Side-chain substitutions in a nanobody directed at a clostridial phage XkdN-like protein

The chemical problem at this site was to cover a helix that mixes acidic, neutral polar and aliphatic side chains, together with nearby glycine-containing loops where backbone is exposed. The target was a phage XkdN-like protein from Clostridia, possibly a single domain of it, and the binder was a 124-residue nanobody. All structures and binding effects described here were computational predictions, not measurements.

Target sequence: MAKIIDITDKLNFEQKPQIKIKDTVLTVNDEAVALLEILPKLNGNVTPETISDMCNILFDESEMQKLKKLKLNFEDFTTLVQSAVELVAGGEEPGETATLATT

Starting nanobody: QVQLQESGGGLVQAGDSLRLSCAASGRTRNINAMGWFRQAPGKEREFVAGISLILGRTHYADFVKGRFTISRDNVKNTVYLQMNSLKPEDTAVYYCAAGPFFLLARLEDGQNYWGQGTQVTVSS

The predicted pose of the binder on its target:
């Protein structure tokens, strides 16, 4: 006998975060698999390769096509990736625990 | 092209408070984070606290344990470190840092801008 349980009512399915740049809106991948790939990269040295890797995790193919049309220089690209990481990984208010360095 | 000026250090007794300030000037266009590191004699420089200049989120080293609070004055390009319940172990030179990514501790030293440092001494 296979067991099937329905957990739909226990899940929120909130909308994904978005970043607006002029007339372009980029949807950020906040899925659990993406976070599990991002967190190790944040615990190591952050290099241009690391930033590029996080970008490819945080934006799917359709979003990458929009992003490429913006023709960002590397400084602006870094700002975009930081914004996306902050939306999905988060920081803390003063007095709350930040887990990026320890988890 | 970016200059960081710290102030507010000094000599205090255990349990006292201090507030450090760091003002940024120059070409700050690609500075996305500011924060504080410290270095005690004979030890390596260590991260204390950082704040994003994009979303304003904050990050703290574990040893802070709620004693320190980082904040930003949006008008003055200035960040502050409020240090409460100071311990002798907090004695160090405190350096302001600014960089292109909010995880200042994960960037190599050449990627961050650094202040000259301000001495904080906590007597036992």
């Amino acid at each position: 006998m296979a067991k099937i349980i329905d957990i739909t009512d226990k899940l929120n399915f909130e909308q994904k975060p978005q970043i607006k740049i002029k007339d372009t809106v980029l949807t950020v991948n906040d899925e659990a698999v993406a976070l599990l790939e991002i967190l190790p990269k944040l615990n190591g040295n952050v290099t241009p390769e690391t930033i590029s890797d996080m970008c490819n995790i945080l934006f799917d193919e359709s979003e990458m096509q929009k992003l490429k049309k913006l023709k960002l220089n590397f400084e602006d690209f870094t700002t975009l990736v930081q914004s996306a990481v902050e939306l999905v990984a988060g920081g803390e208010e003063p007095g709350e625990t930040a887990t990026l360095a320890t988890t | 092209q970016v200059q960081l000026q710290e102030s507010g250090g000094g000599l205090v007794q255990a349990g006292d408070s201090l507030r450090l300030s760091c003002a940024a000037s120059g070409r700050t266009r690609n500075i996305n984070a500011m924060g504080w590191f410290r270095q005690a004699p004979g030890k390596e420089r260590e991260f204390v606290a950082g704040i994003s200049l994009i979303l304003g989120r904050t990050h703290y080293a574990d040893f802070v344990k709620g004693r320190f609070t980082i904040s930003r004055d949006n008008v003055k390009n200035t960040v502050y470190l409020q240090m409460n319940s100071l311990k002798p172990e907090d004695t160090a030179v405190y350096y302001c840092a600014a960089g292109p990514f909010f995880l200042l501790a994960r960037l190599e030293d050449g990627q961050n801008y650094w202040g000259q440092g301000t001495q904080v001494t906590v007597s036992s």

Residues are numbered sequentially along each chain, not by an antibody scheme. Every substitution was made in the binder, whose three variable loops are called CDR1, CDR2 and CDR3. Each round was built on and compared with the baseline, the best design up to that point.

Round 1 introduced Leu55→Ile/Pro100→Leu. Leu55 in CDR2 had rested on target Glu86 and Leu87, while Pro100 in CDR3 grazed target Thr78 and Gln82. With this pair, binding was predicted to weaken, and no reliable binding mode emerged. Altered branching at 55 or loss of proline's rigidity could have been responsible.

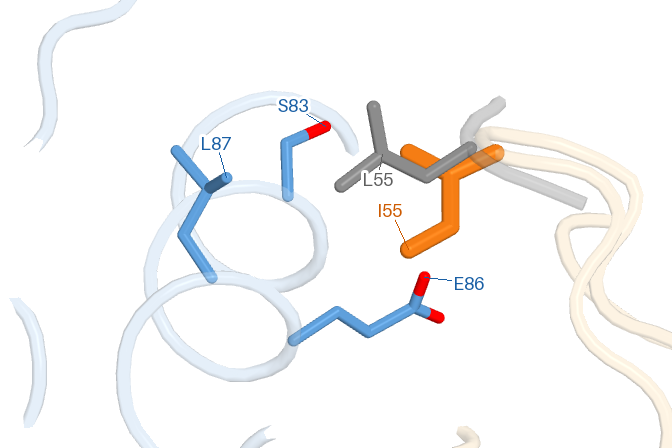
Leu55→Ile beside target Ser83, Glu86 and Leu87, with the old side chain gray, the new one orange and target residues blue. Dashes in these pictures mark polar contacts in a single prediction; a bond that most other predictions lack is treated as absent in the text.

Round 2 made Arg106→Ile/Leu107→Arg in CDR3. Arg106 had contacted target Leu42 and Asn43 and hydrogen-bonded to the backbone of Leu42 and Val46; Leu107 lay against target Val46. The variant was predicted to bind worse, and its placement was uncertain. Isoleucine cannot donate a side-chain hydrogen bond, which may have contributed.

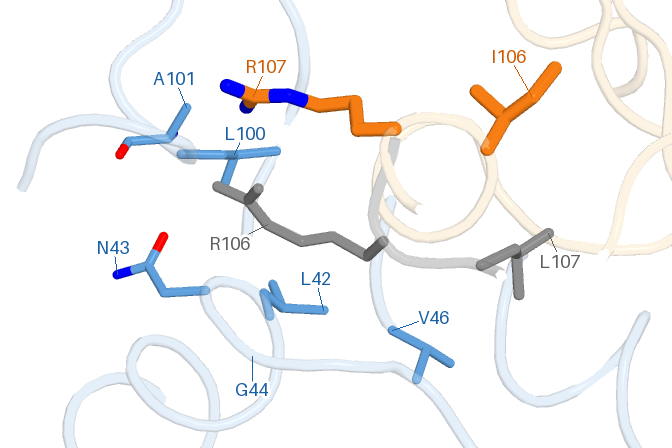
Arg106→Ile/Leu107→Arg, overlaid on the earlier pose, with target Leu42, Asn43, Gly44 and Val46.

Round 3 tested Ser52→Lys/Leu55→Arg in CDR2, where Ser52 hydrogen-bonded to target Glu86 and Leu55 covered Glu86 and Leu87. Carrying both, the binder was expected to attach less firmly. No dependable pose was found, suggesting that opposite charge near Glu86 could not replace a close fit.

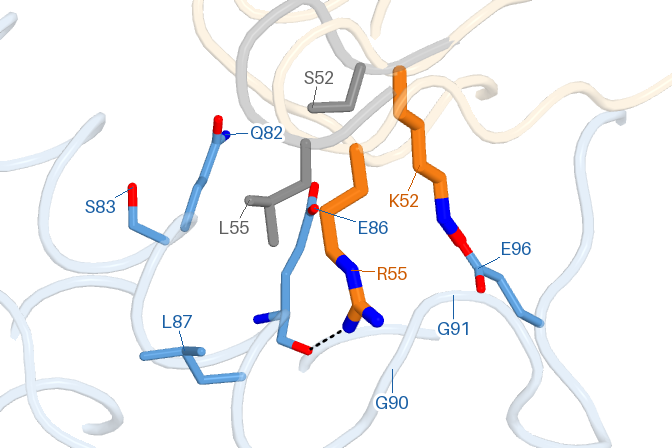
Ser52→Lys/Leu55→Arg near target Gln82, Ser83, Glu86 and Leu87.

Round 4 combined Thr58→Tyr/Phe101→Asp. Thr58 in CDR2 had bonded to the backbone of target Glu92 and touched Pro94; Phe101 in CDR3 lay among target Leu42, Val46, Met54 and Gln82. The pair yielded a looser modelled grip and no clear pose. A carboxylate among largely nonpolar neighbors was a plausible cost, though the tyrosine could also have interfered.

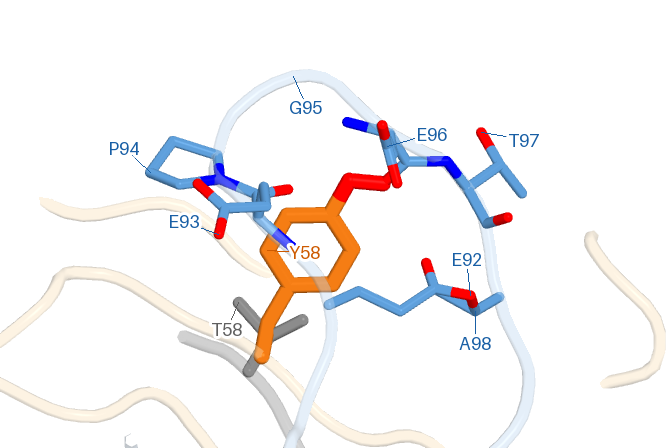
Thr58→Tyr alongside target Glu92, Glu93 and Pro94.

Round 5 applied Ser52→Gln/Ile54→Ala to the CDR2 residues that bonded to target Glu86 and leaned on target Gln82, respectively. Computed affinity decreased, and the complex was poorly defined. Glutamine may have been too long for the serine's bond, or alanine too small to cover the helix.

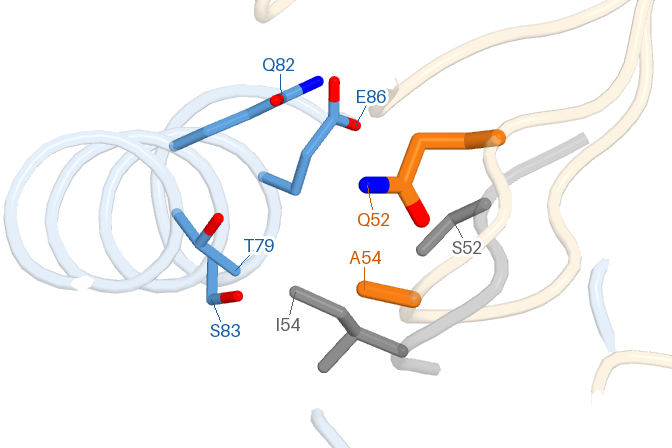
Ser52→Gln/Ile54→Ala facing target Thr79, Gln82, Ser83 and Glu86.

Round 6 made Phe101→Ser alone, removing the ring that contacted target Leu42, Val46, Met54 and Gln82. This strengthened predicted binding, and the variant became the baseline. Ser101 only brushed target Val46 and Gln82, but the binder shifted: its Pro100 reached target Val46, and its Leu107 and Gln111 reached target Asn45. Binder Thr58 and Arg106 lost their backbone-to-backbone bonds, and Arg106 left target Asn43. A small, uncharged side chain probably let CDR3 settle in a way the ring had prevented.

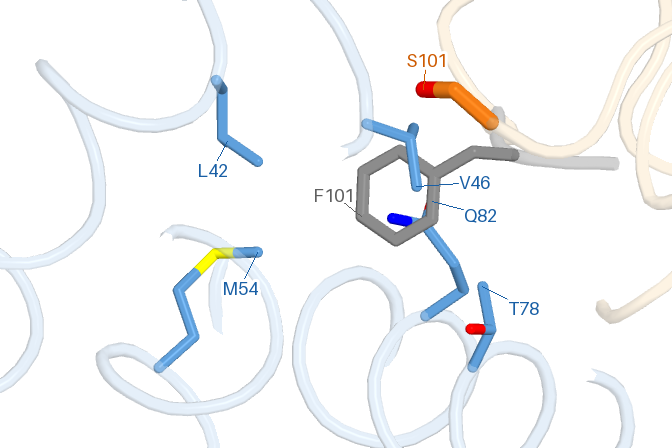
Phe101→Ser among target Leu42, Val46, Met54, Thr78 and Gln82.

Round 7 introduced Asn30→Ser/Arg57→His. Asn30 in CDR1 had hydrogen-bonded to target Asp76, Thr79 and the Glu75 backbone. Arg57 in CDR2 had bonded to the backbone of target Glu86 and lain over Gly90 and Gly91. With these substitutions, modelled binding improved, and both were carried forward. Ser30 kept only slight contact with Glu75, and binder Asn32 lost its bond to Thr79. His57, however, bonded to Glu86 through both side chain and backbone while still covering the glycines, and binder Leu55 added a backbone bond to Glu86. Closer coordination of this glutamate may have outweighed the CDR1 losses, although neither substitution was tested alone.

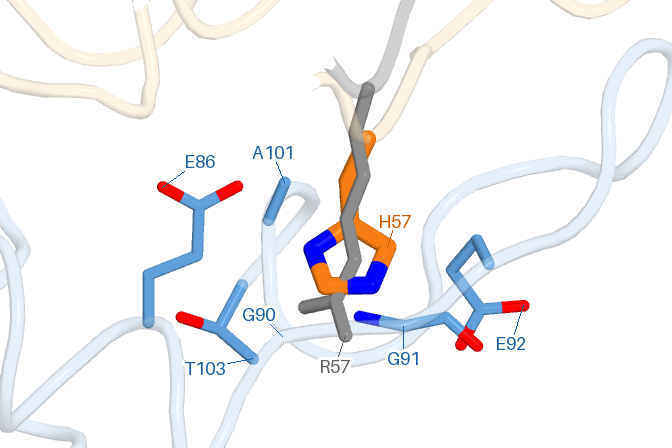
Arg57→His with target Glu86, Gly90, Gly91 and Glu92.

Round 8 tested Ser52→Thr at the hydroxyl that bonded to target Glu86. The variant was predicted to bind far worse and could not be placed reliably. Because threonine keeps the hydroxyl and adds only a methyl group, the position appeared short of room, consistent with the earlier lysine and glutamine variants.

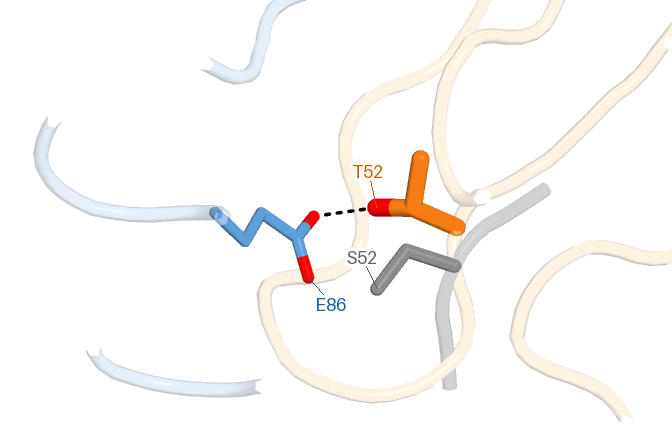
Ser52→Thr next to target Glu86.

Round 9 made Ser30→His/Phe102→Lys. Ser30 had grazed target Glu75, whereas Phe102 in CDR3 lay on target Val85 and Glu86 and bonded through its backbone to Gln82. The binder was expected to attach much less firmly, with no settled pose. Replacing a ring on the helix with a flexible, charged chain seemed the likelier cause, but the histidine was not excluded.

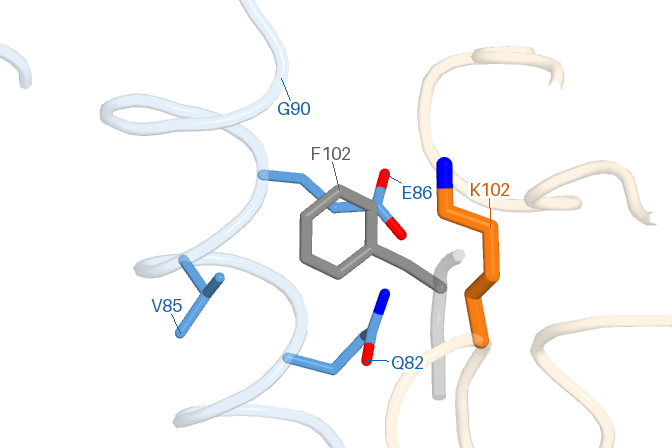
Phe102→Lys against target Gln82, Val85, Glu86 and Gly90.

Round 10 changed Ile54→Phe, at a side chain now resting on target Gln82 and Ser83. This yielded a far weaker modelled grip and an unresolved binding mode. The position seemed to need a particular shape, which a larger hydrophobic group did not supply.

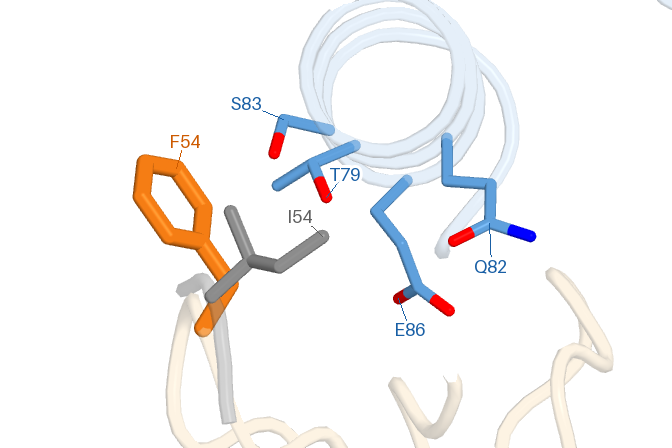
Ile54→Phe beside target Thr79, Gln82, Ser83 and Glu86.

Round 11 combined Asn32→Val/Leu55→Phe. Asn32 in CDR1 had lightly touched target Thr79 and Gln82; Leu55 covered target Glu86 and Leu87 and bonded through its backbone to Glu86. Computed affinity fell sharply, and no trustworthy pose remained. The ring may have crowded the helix, or valine may have suited its polar neighbors poorly.

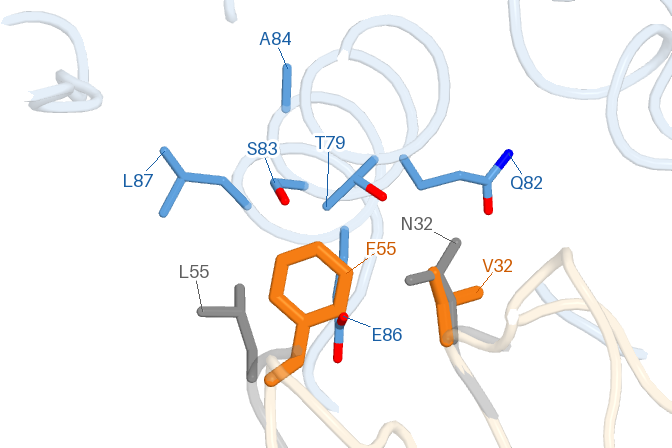
Asn32→Val/Leu55→Phe, overlaid on the earlier pose, with target Thr79, Gln82, Glu86 and Leu87.

Round 12 made Asn32→Leu alone, at the same marginal contact with target Thr79 and Gln82. It greatly weakened predicted binding and left the binder's placement uncertain. So light a contact did not explain the loss; the amide may have supported the loop's shape or suited the polar surroundings.

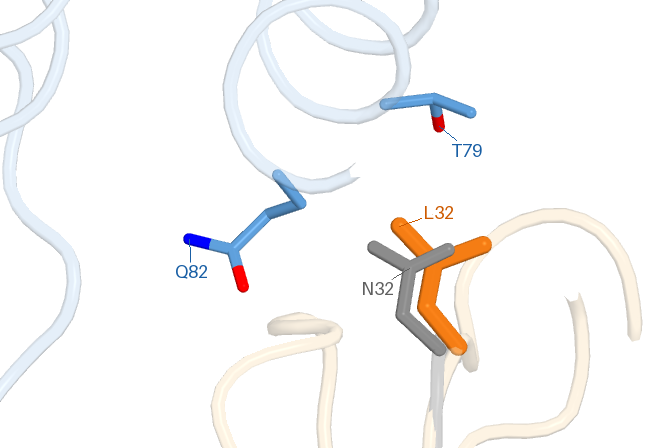
Asn32→Leu, overlaid on the earlier pose, near target Thr79 and Gln82.

Round 13 introduced Leu107→Glu/Glu108→Gly in CDR3. Leu107 had skimmed target Gly44, Asn45 and Val46, and Glu108 hydrogen-bonded to Asn45. With this pair, binding was predicted to improve, and the variant became the baseline. Neither new residue touched the target consistently, so contacts did not account for the gain. Glycine's flexibility or removal of an exposed leucine might have helped.

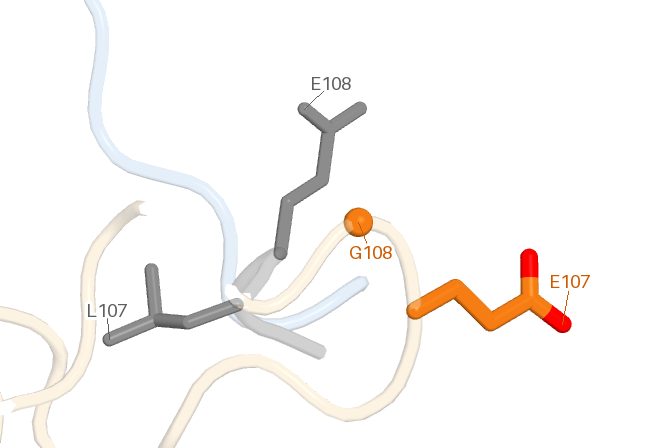
Leu107→Glu/Glu108→Gly, with the old binder overlaid on the new pose and no target residue near enough to draw.

Round 14 tested Ser30→Ala/Ile54→Val, at residues that brushed target Glu75 and rested on target Gln82 and Ser83, respectively. The variant was predicted to bind worse. Ala30 still brushed Glu75, and binder His59 gained a bond to the target Gly90 backbone, but Val54 reached only Ser83. Lost coverage of Gln82 was a plausible cause.

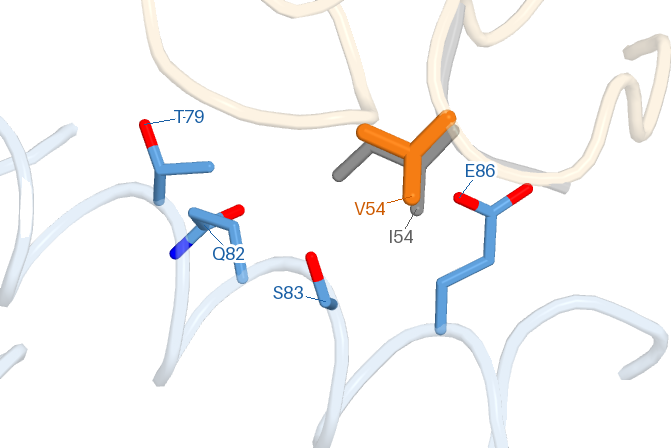
Ile54→Val facing target Thr79, Gln82, Ser83 and Glu86.

Round 15 made Arg27→Leu/Pro100→Tyr. Arg27 in CDR1 had formed a salt bridge with target Glu75, and Pro100 sat against target Val46. Carrying both, the binder was expected to attach far less firmly. Tyr100 kept the Val46 contact, but Leu27 had no lasting partner. A new salt bridge from binder Arg29 to target Asp76 apparently could not offset losing the original ion pair, the proline's constraint, or both.

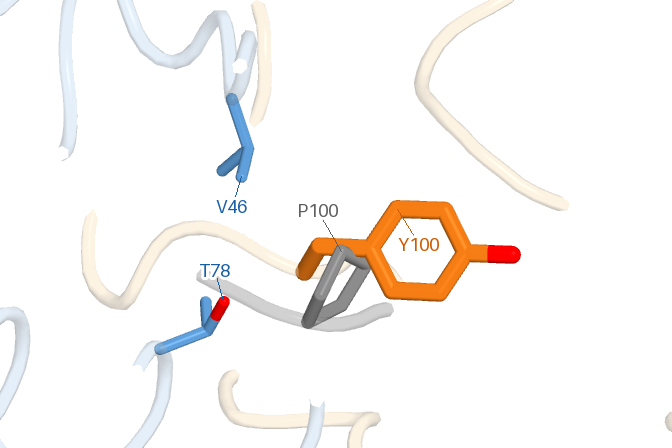
Pro100→Tyr with target Val46 and Thr78.

Round 16 combined Arg29→Asn/Ile54→Leu. Arg29 in CDR1 had grazed target Glu75 and Thr79, while Ile54 covered target Gln82 and Ser83. The pair yielded a much looser modelled grip. The pose shifted; Asn29 kept the light contacts, and Leu54, like valine, held Ser83 but lost Gln82. Changed branching or removal of positive charge near an acidic patch could have been responsible.

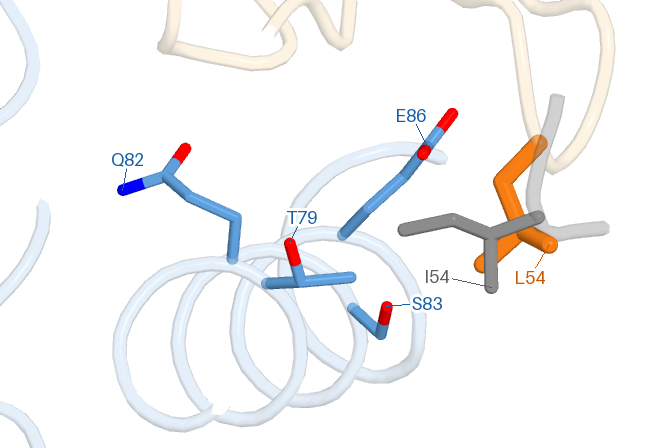
Ile54→Leu beside target Thr79, Gln82, Ser83 and Glu86.

The best design was therefore that of round 13, carrying Asn30→Ser/Arg57→His/Phe101→Ser/Leu107→Glu/Glu108→Gly. Its predicted binding was far better than that of the starting nanobody, although confidence in the modelled interface was only moderate.

Final nanobody: QVQLQESGGGLVQAGDSLRLSCAASGRTRSINAMGWFRQAPGKEREFVAGISLILGHTHYADFVKGRFTISRDNVKNTVYLQMNSLKPEDTAVYYCAAGPSFLLAREGDGQNYWGQGTQVTVSS

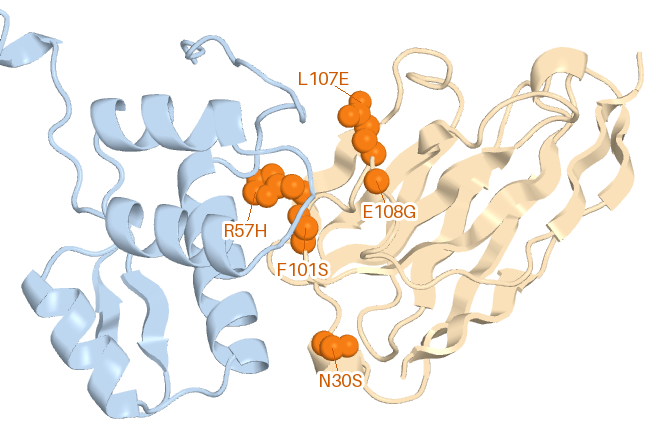
The whole final complex, with the target pale blue, the binder pale orange and side chains that differ from the start as orange spheres.

The predictions favored a binder centered on target Glu86 and Gln82. Glu86 was held by the small hydroxyl of binder Ser52, by His57 and by the Leu55 backbone, with Leu55 also covering target Leu87. Gln82 was covered by binder Ile54 and hydrogen-bonded by Ser101 and the backbone of Phe102, whose ring lay on target Val85, Glu86 and Gly90. At the edges, binder Arg27 paired its charge with target Glu75, while binder Pro100, Leu103 and Gln111 met the loop spanning target Leu42 to Val46. The models preferred a small polar residue at binder position 101, isoleucine at 54 and asparagine at 32, and accepted loss of direct contact at 107 and 108. They argued against enlarging Ser52, placing an aromatic ring at 54 or making 32 aliphatic. Less certainly, because the evidence came from paired substitutions, they also disfavored replacing Arg27, Leu55, Pro100 or Phe102, or adding long cationic side chains around target Glu86.